The target is a bacterial 5'-deoxynucleotidase.

Target sequence: MKMSHFFAYMSRMKLIQRWGLMRNSHPENIQEHSLQVAMIAHGIAVIKNQMFNGQIIPERVAMLALFHDASEVITGDLATPIKYFNPEIKKAFQEIETVANHRLHKMLPEPLQDQYQAYFFPKQEDDQYWMIIKIADKISAYLKCLEELKVGNEEFKQAEKAILKDIRQYNLPEVEYFMDTYIPSFSLTLDELN

Starting nanobody, numbered sequentially along the chain: QVQLQESGGGLVQAGGSLRLSCTASGRSLSNVAMGWFRQAPGKEREFVATVVGIDGLTDYADSVKGRFTISRDNAKNTVYLQMNSLKPEDTAVYYCAALASSKALPEDLGVYWGQGTQVTVSS

Folding the sequences together gives this model.
């Protein structure tokens, strides 16, 4: 019987640190990040359905979000610097991510591979789900900035402003509702939440 | 804050080889995507090579594939660019870069550049 390394690799998500070029008061790994993104994406999907006539599956967006950075157990945390954008480096990163996604997917036993396909190889029919995940990913990054600024880490000041601008550019009512309803609490202490 | 220092540039004849080094201080490079870029006079800075991840996945610009090899030595906190079969067109200032650590970070943040090292390939 052939052993599969898939979940051993998934477990390594906790070893991949985010924000590696910045000083971090509180480290963040990609596993805890992915969990937060899944919760936020689910929350946005519920708002969209309940308040803005959406017909999406919140559980599906949460599952896609849980795996959205899984390839980073192979590649490490990746970003593309747009200021010095070159189509060749963007293409290079996409090719590297594709190789990583294929390697992870291939670790699964063959009868199970189809069940994970959409997590590693986005389907066009899931485009609206991936949009929500992208927004949730930016909100998670925004929350990280707020948390670091709250404890006096000014290295996150420019990132906080730029990420907030990116979030607002979506101009989606479910995103605006999420931001207005939940984000103010992040400036409060635990005592103030009671 | 990361500081990057390139070395190994110089003058070389066409067909020759050079090895560039980029040593970091301030932070470990082991989980950071690293790249080499170059800028010829009067031209835009262009991508040359990148190395990412613990397993050292690499990719290259089409113009240097098969001739250049990027590698990383995590114990020395150093990234290398082995440049073989050099051509006069490879003449440029070569920059090492530590690339942004998060997809959610706006793209104009999170890049740290070295000072650059001159490579000149004579005919």
């Amino acid at each position: 019987m052939k052993m599969s390394h898939f979940f051993a690799y998934m477990s390594r998500m906790k070893l991949i640190q985010r924000w590696g070029l910045m000083r971090n008061s509180h480290p963040e790994n990609i596993q805890e990040h992915s969990l937060q993104v899944a919760m936020i994406a689910h929350g946005i999907a519920v708002i969209k359905n309940q308040m803005f006539n959406g017909q999406i599956i919140p559980e599906r967006v949460a599952m896609l979000a849980l795996f959205h950075d899984a390839s980073e157990v192979i590649t490490g945390d990746l970003a593309t610097p747009i200021k010095y954008f070159n189509p060749e480096i963007k293409k290079a990163f996409q090719e590297i991510e594709t190789v990583a996604n294929h390697r992870l997917h291939k670790m699964l036993p063959e009868p199970l591979q189809d069940q994970y396909q959409a997590y590693f190889f986005p389907k066009q029919e899931d485009d609206q789900y991936w949009m929500i995940i992208k927004i949730a990913d930016k909100i998670s990054a925004y929350l990280k900035c707020l948390e670091e600024l709250k404890v006096g880490n000014e290295e996150f000041k420019q990132a906080e402003k730029a990420i907030l601008k990116d979030i607002r550019q979506y101009n989606l009512p479910e995103v605006e509702y999420f931001m207005d309803t939940y984000i103010p609490s992040f400036s409060l202490t635990l005592d103030e939440l009671n | 804050q990361v500081q990057l220092q390139e070395s190994g540039g110089g003058l070389v004849q066409a067909g020759g080889s050079l090895r560039l080094s980029c040593t970091a201080s301030g932070r470990s490079l082991s989980n950071v995507a690293m790249g080499w870029f170059r800028q010829a006079p009067g031209k835009e800075r262009e991508f040359v090579a990148t190395v990412v991840g613990i397993d050292g996945l690499t990719d290259y610009a089409d113009s240097v594939k098969g001739r250049f090899t990027i590698s990383r030595d995590n114990a020395k906190n150093t990234v290398y660019l082995q440049m073989n079969s050099l051509k006069p067109e490879d003449t440029a200032v070569y920059y090492c870069a530590a690339l942004a650590s998060s997809k959610a970070l706006p793209e104009d943040l999170g890049v740290y550049w070295g000072q650059g090292t001159q490579v000149t390939v004579s005919s």

All structures here are computed, and every effect on binding is a judgment drawn from how a predicted interface scores, not a measurement.

## Round 1: Positions 57 and 102

With L57I in CDR2 and S102K in CDR3, the nanobody is predicted to bind worse. In the baseline, its Leu57 rests against target Ile96, and its Ser102 grazes target Arg18, Trp19, Asp77 and Ala79. The variant cannot be placed reliably on the target, so there are no new contacts to compare. A long, charged lysine might fit poorly beside target Arg18, but either mutation could be responsible, and neither is kept.

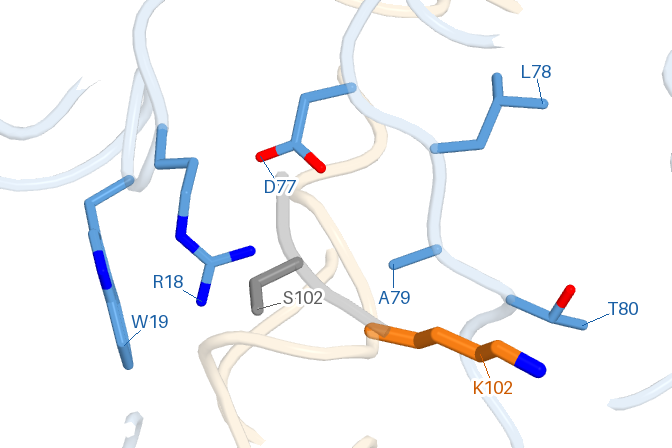
S102K, with the variant laid onto the earlier pose near target Arg18, Trp19 and Asp77; the old side chain is gray, the new one orange and target residues blue. Throughout, dashed lines are the polar contacts of just the one model drawn; a bond that most other predictions lack is treated as absent in the text.

## Round 2: Position 59

D59Y, in CDR2, leaves predicted binding about the same. The binder's Asp59 lies against Ala92 and Ile96 on a target helix, close to the like charge of target Glu95. Tyrosine removes that charge but keeps only the Ala92 contact, and binder Leu57 also loses touch with Ile96. Relief of repulsion may be offset by poorer packing. Aspartate stays.

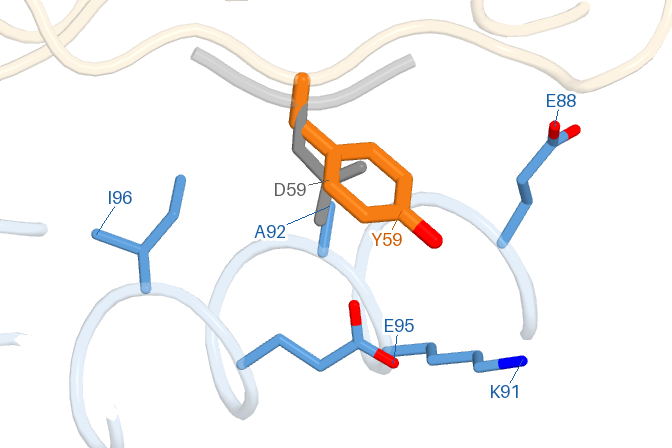
D59Y beside target Ala92, Glu95 and Ile96.

## Round 3: Position 107

The CDR3 mutation E107G makes no appreciable difference to the score. Binder Glu107 leans on target Pro81 and Ile82, whereas glycine has no side chain and makes no lasting contact. That packing appears dispensable, and the baseline is unchanged.

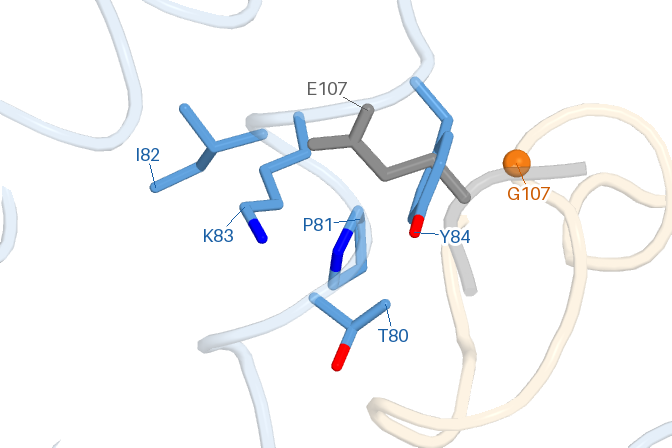
E107G near target Pro81, Ile82 and Lys83.

## Round 4: Position 54

After I54V in CDR2, the modelled interface holds level. Both isoleucine and the shorter valine only brush target Ile74, so the missing carbon probably has little to do in this pose. Hydrogen bonds shift in the binder's CDR1 and CDR3 without net effect. Ile54 is retained.

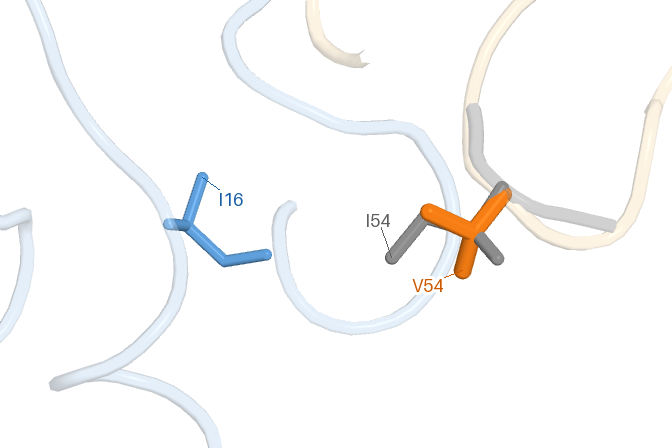
I54V near target Ile16.

## Round 5: Positions 109 and 111

L109E and V111A, both in CDR3, together score about the same as the baseline. Binder Leu109 sits against target Gln158 and Ala159, and binder Val111 against target Pro81. Their replacements merely skim target Ile82. Giving up this hydrophobic packing at no evident cost suggests that this stretch of CDR3 is peripheral. The pair is not adopted.

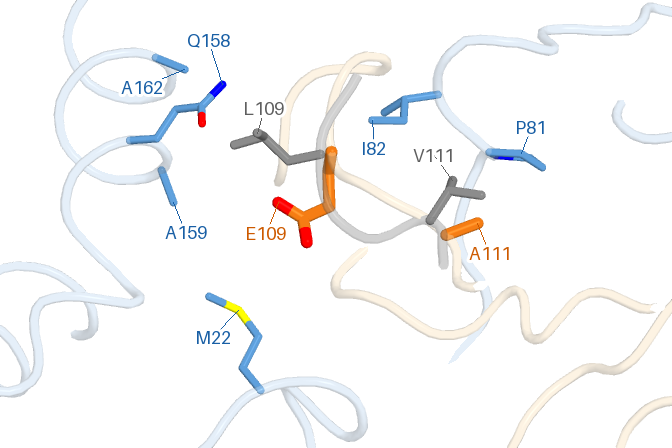
L109E and V111A with target Pro81, Ile82, Gln158 and Ala159.

## Round 6: Position 52

V52T, in CDR2, gives stronger predicted binding and becomes the baseline. The binder's Val52 touches target Thr75, Leu78 and Ile96; threonine keeps Thr75 and Ile96 but lets go of Leu78. It has nearly valine's shape, with a hydroxyl replacing a methyl, which may suit a partly polar site beside Thr75.

No hydrogen bond from that hydroxyl to the target is evident, so the benefit may be indirect. Binder Arg27 and Asn31 gain hydrogen bonds to the backbone of target Met22 and Gln17, respectively, and binder Ile54 reaches target Ile16. Meanwhile, binder Ala100 and Ser101 lose their bonds to the target backbone.

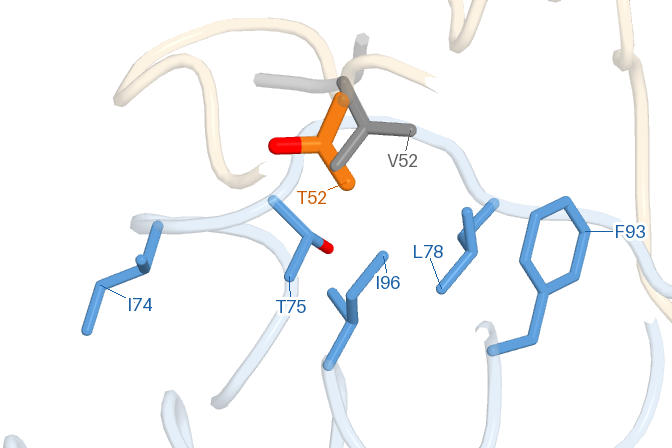
V52T among target Thr75, Leu78 and Ile96.

## Round 7: Positions 99 and 111

When L99F and V111A are combined in CDR3, the modelled interface improves, and both are carried forward. Binder Leu99 contacts target Phe85 and Phe93, while Phe99 lies against target Ile89 and Phe93, a hydrophobic helix face well suited to an aromatic ring. Binder Ala111 gives up valine's contacts with target Pro81 and Phe85, and binder Ser101 regains hydrogen bonds to the backbone of target Trp19 and Gly20. This round alone cannot divide the credit between the mutations.

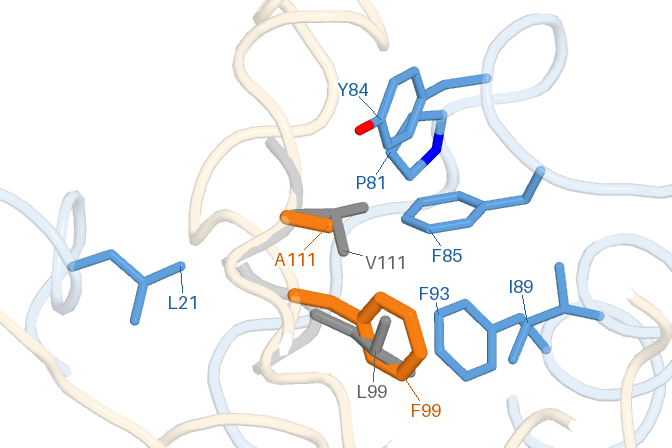
L99F and V111A with target Pro81, Phe85, Ile89 and Phe93.

## Round 8: Position 99

F99M is inferior by the score. In the binder's CDR3, methionine preserves phenylalanine's contacts with target Ile89 and Phe93 and adds Ile82, so lost contacts do not explain the result. A flexible chain may fill this site less snugly than a flat, rigid ring. Phe99 remains.

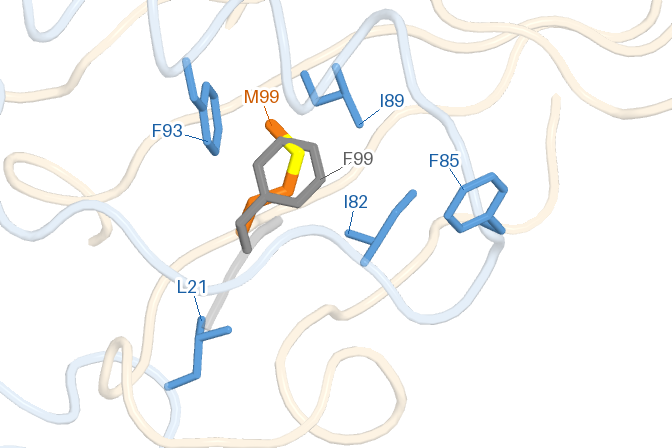
F99M among target Ile82, Ile89 and Phe93.

## Round 9: Position 112

With Y112F in CDR3, predicted binding is essentially unchanged. Binder Tyr112 both rests on target Leu21 and hydrogen-bonds to its backbone. Phenylalanine keeps the packing and loses the bond, suggesting that the hydroxyl contributes little, perhaps because water can take its place. The baseline keeps tyrosine.

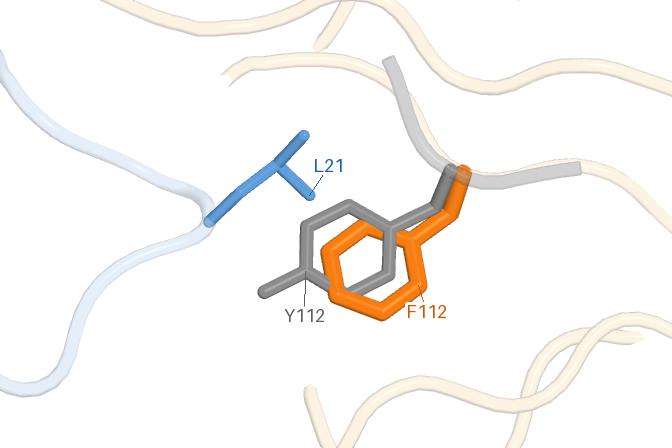
Y112F against target Leu21.

## Round 10: Position 99

The F99W variant is predicted to bind worse and is set aside. Like methionine, tryptophan at this binder position touches target Ile82 as well as Ile89 and Phe93. Aromatic character alone is evidently not enough. The contacts show no obvious defect, but the larger indole may be harder to seat than a phenyl ring.

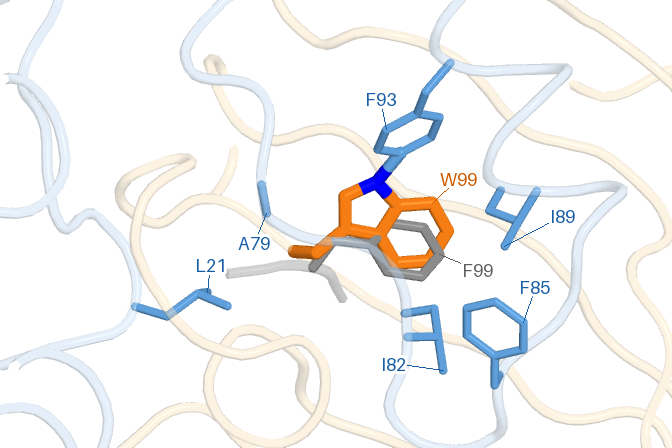
F99W among target Ile82, Ile89 and Phe93.

## Round 11: Positions 100 and 107

A100V and E107L go into CDR3 together, and the modelled interface deteriorates. Binder Ala100 lightly touches target Leu21, Leu78 and Ala79, while valine settles against Leu21. At binder position 107, leucine exchanges glutamate's contacts with target Pro81 and Lys83 for Ile82.

Next door, binder Ser101 gains a hydrogen bond to target Asp77 but loses its packing with Trp19 and its bond to the Gly20 backbone. The added bulk may displace the loop, though neither mutation can be singled out. Both are dropped.

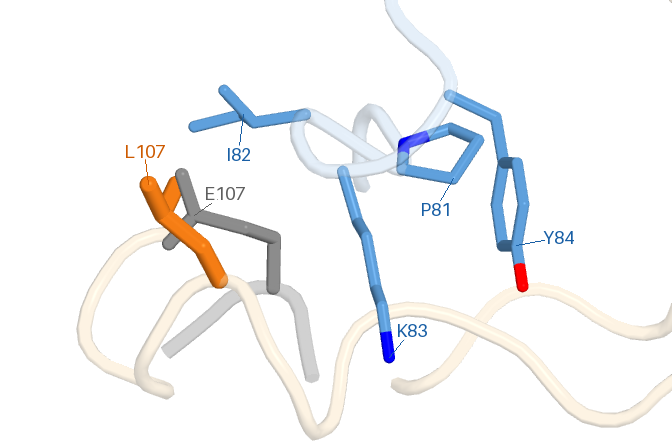
E107L near target Pro81, Ile82 and Lys83.

## Round 12: Position 111

A111I neither raises nor lowers the score appreciably. Binder Ala111 has no stable contact with the target, whereas isoleucine reaches target Pro81 and Phe85, as valine did earlier. Restoring this packing brings no predicted benefit, which points toward L99F as the useful mutation in round 7. Alanine stays.

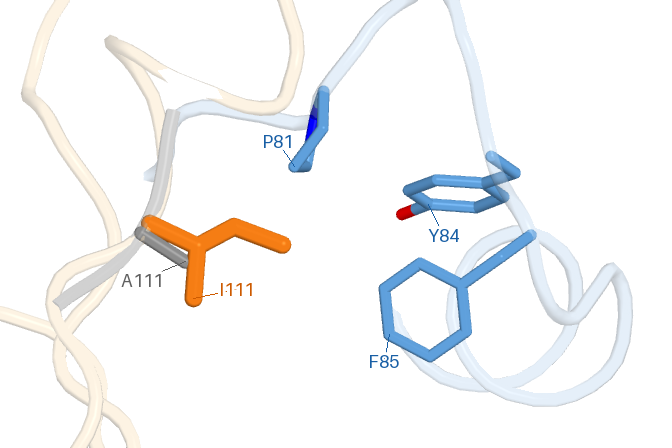
A111I near target Pro81, Tyr84 and Phe85.

## Round 13: Position 55

D55E, in CDR2, is superior by the score and joins the baseline. Both acidic residues form a salt bridge with target Arg103, lie against target Ile74 and share a backbone-to-backbone hydrogen bond with it. Since these partners are unchanged, the contacts do not readily explain the gain; glutamate's extra methylene may let the charges meet with less strain. Elsewhere, binder Ala33 comes against target Phe93, while binder Lys103 loses a salt bridge to target Glu97.

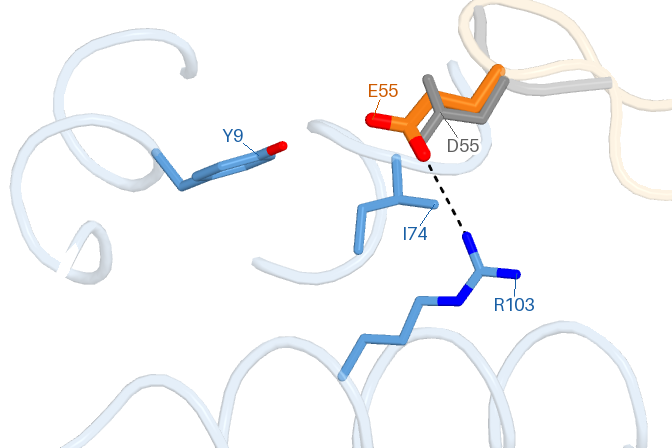
D55E with target Tyr9, Ile74 and Arg103.

## Round 14: Position 59

On the updated baseline, D59Y is predicted to bind about as well as its parent. This time the binder's tyrosine keeps aspartate's contacts with target Ala92 and Ile96 and also lies along Glu95. Even with packing preserved, removing the like charge brings no gain, so that repulsion is probably mild. Asp59 is retained.

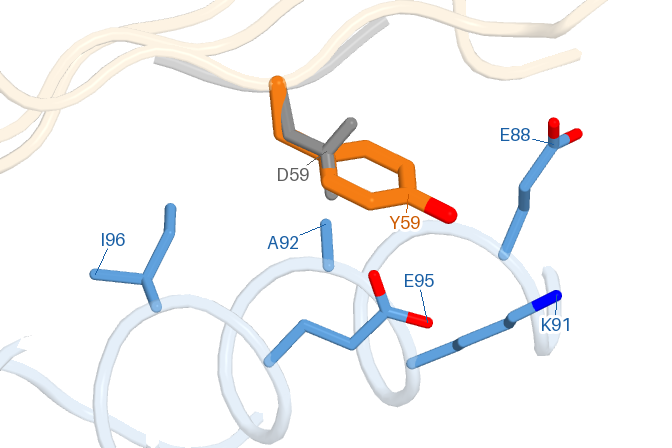
D59Y alongside target Ala92, Glu95 and Ile96.

## Round 15: Positions 59 and 105

Pairing D59Y with the CDR3 mutation L105G leaves the modelled interface about as good as before. Binder Tyr59 again covers target Ala92, Glu95 and Ile96. Binder Leu105 contacts target Trp19 and Ala159, whereas glycine only grazes target Ile163, and neighboring binder Pro106 takes up the Ala159 contact. Because D59Y alone is neutral, the leucine seems expendable, perhaps thanks to that compensation. The baseline stands.

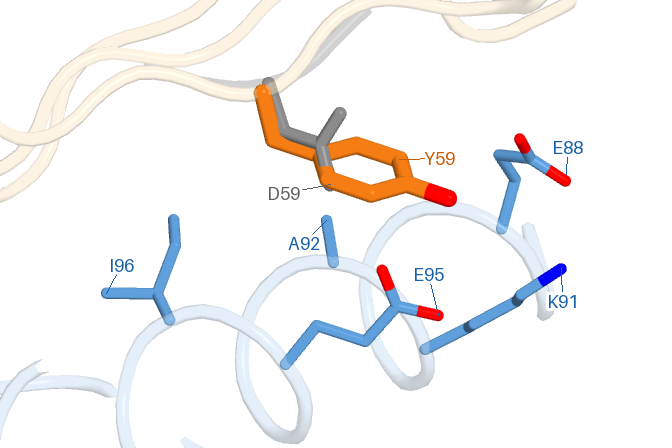
D59Y with target Glu88, Ala92, Glu95 and Ile96.

## Round 16: Position 99

F99L restores the starting residue, and predicted binding is weaker. In this baseline, binder Phe99 spans target Phe85, Ile89 and Phe93, while leucine holds only Phe93. A new contact between binder Trp113 and target Tyr84 does not make up the difference. This isolated reversal supports the value of phenylalanine, which stays: its size and shape seem to suit the patch better than those of leucine, methionine or tryptophan.

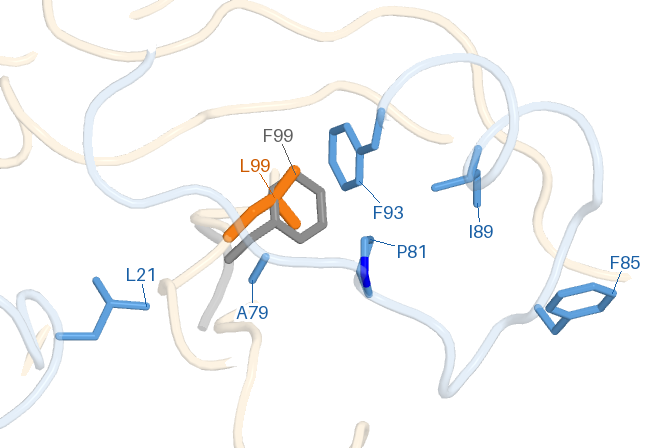
F99L among target Phe85, Ile89 and Phe93.

## Round 17: Positions 52 and 53

With T52L and G53T in CDR2, the design is far inferior by the score and is discarded. In the baseline, binder Thr52 nestles against target Thr75 and Ile96, and the backbone of binder Gly53 hydrogen-bonds to that of Thr75. No dependable bound arrangement emerges for the variant. Larger side chains may prevent this close approach, or threonine may resist a backbone shape that glycine allows, but the two mutations cannot be separated.

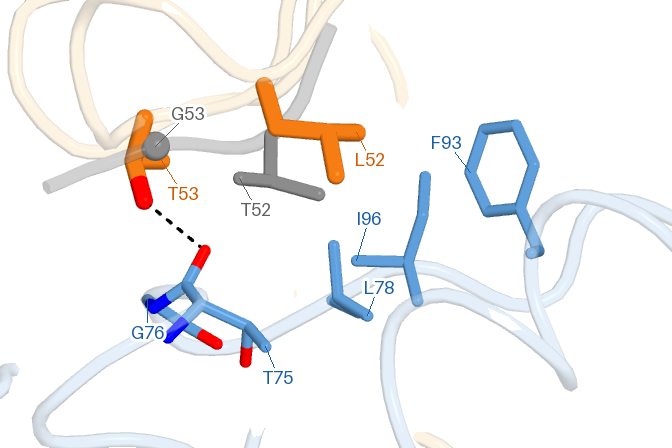
T52L and G53T near target Thr75, Gly76, Leu78 and Ile96.

## Round 18: Positions 52 and 99

T52V and F99L together make predicted binding much weaker, and neither is kept. Binder Val52 adds target Leu78 to its Thr75 and Ile96 contacts, while binder Leu99 keeps target Phe93 but trades Phe85 and Ile89 for Pro81. Binder Asn31 loses its backbone hydrogen bond to target Asp77, and binder Ile54 leaves target Ile16 and Ile74. The decline exceeds that of F99L alone, consistent with Thr52 helping to position CDR1 and CDR2.

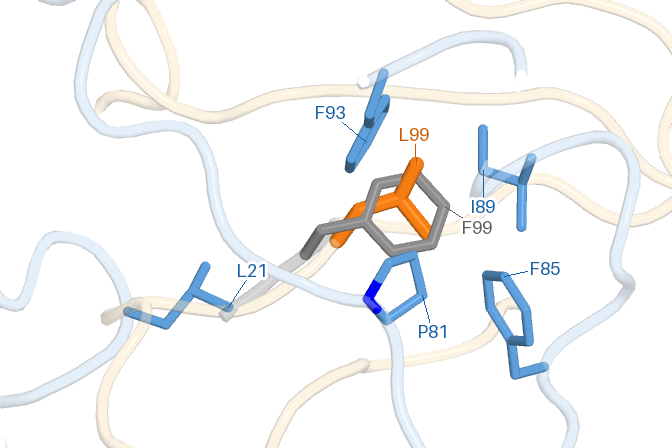
F99L with target Pro81, Phe85, Ile89 and Phe93.

## The resulting design

The best design is the baseline from round 13, carrying V52T, D55E, L99F and V111A. It is predicted to bind far better than the starting nanobody, although confidence in its modelled interface is only moderate.

Final sequence: QVQLQESGGGLVQAGGSLRLSCTASGRSLSNVAMGWFRQAPGKEREFVATVTGIEGLTDYADSVKGRFTISRDNAKNTVYLQMNSLKPEDTAVYYCAAFASSKALPEDLGAYWGQGTQVTVSS

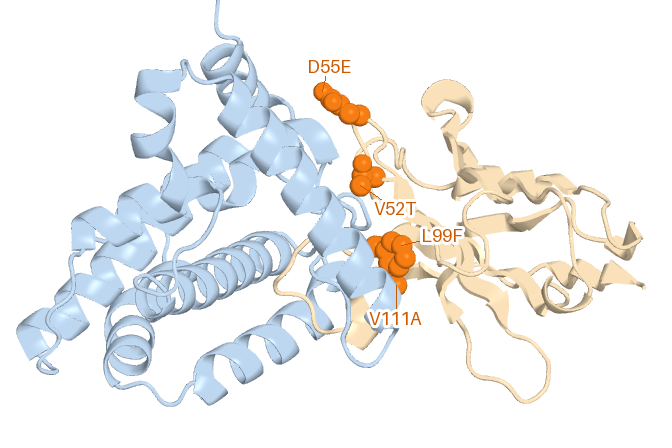
The whole final complex, with the target pale blue, the binder pale orange and side chains that differ from the start as orange spheres.

## What this target wants

The predictions favor phenylalanine at binder position 99, against the hydrophobic patch of target Phe85, Ile89 and Phe93. In CDR2, they favor a small, polar threonine at 52 beside target Thr75 and Ile96, and glutamate at 55 to pair with target Arg103. The best model also retains the backbone hydrogen bond from binder Gly53 to target Thr75. Framework Phe37 and Phe47 lie against target Ile89, and CDR1 and CDR3 gather around target Trp19 to Met22, though the individual worth of most of these contacts is untested.

Binder positions 59, 105, 109 and 111 appear tolerant of the substitutions tried, as does the loss of the hydroxyl at 112. The predictions argue against leucine, methionine or tryptophan at 99, valine at 52, and especially enlarging 52 and 53 together. They also disfavor the pairs L57I with S102K and A100V with E107L. Overall, they favor a close fit at positions 52, 55 and 99 over simply adding hydrophobic contact.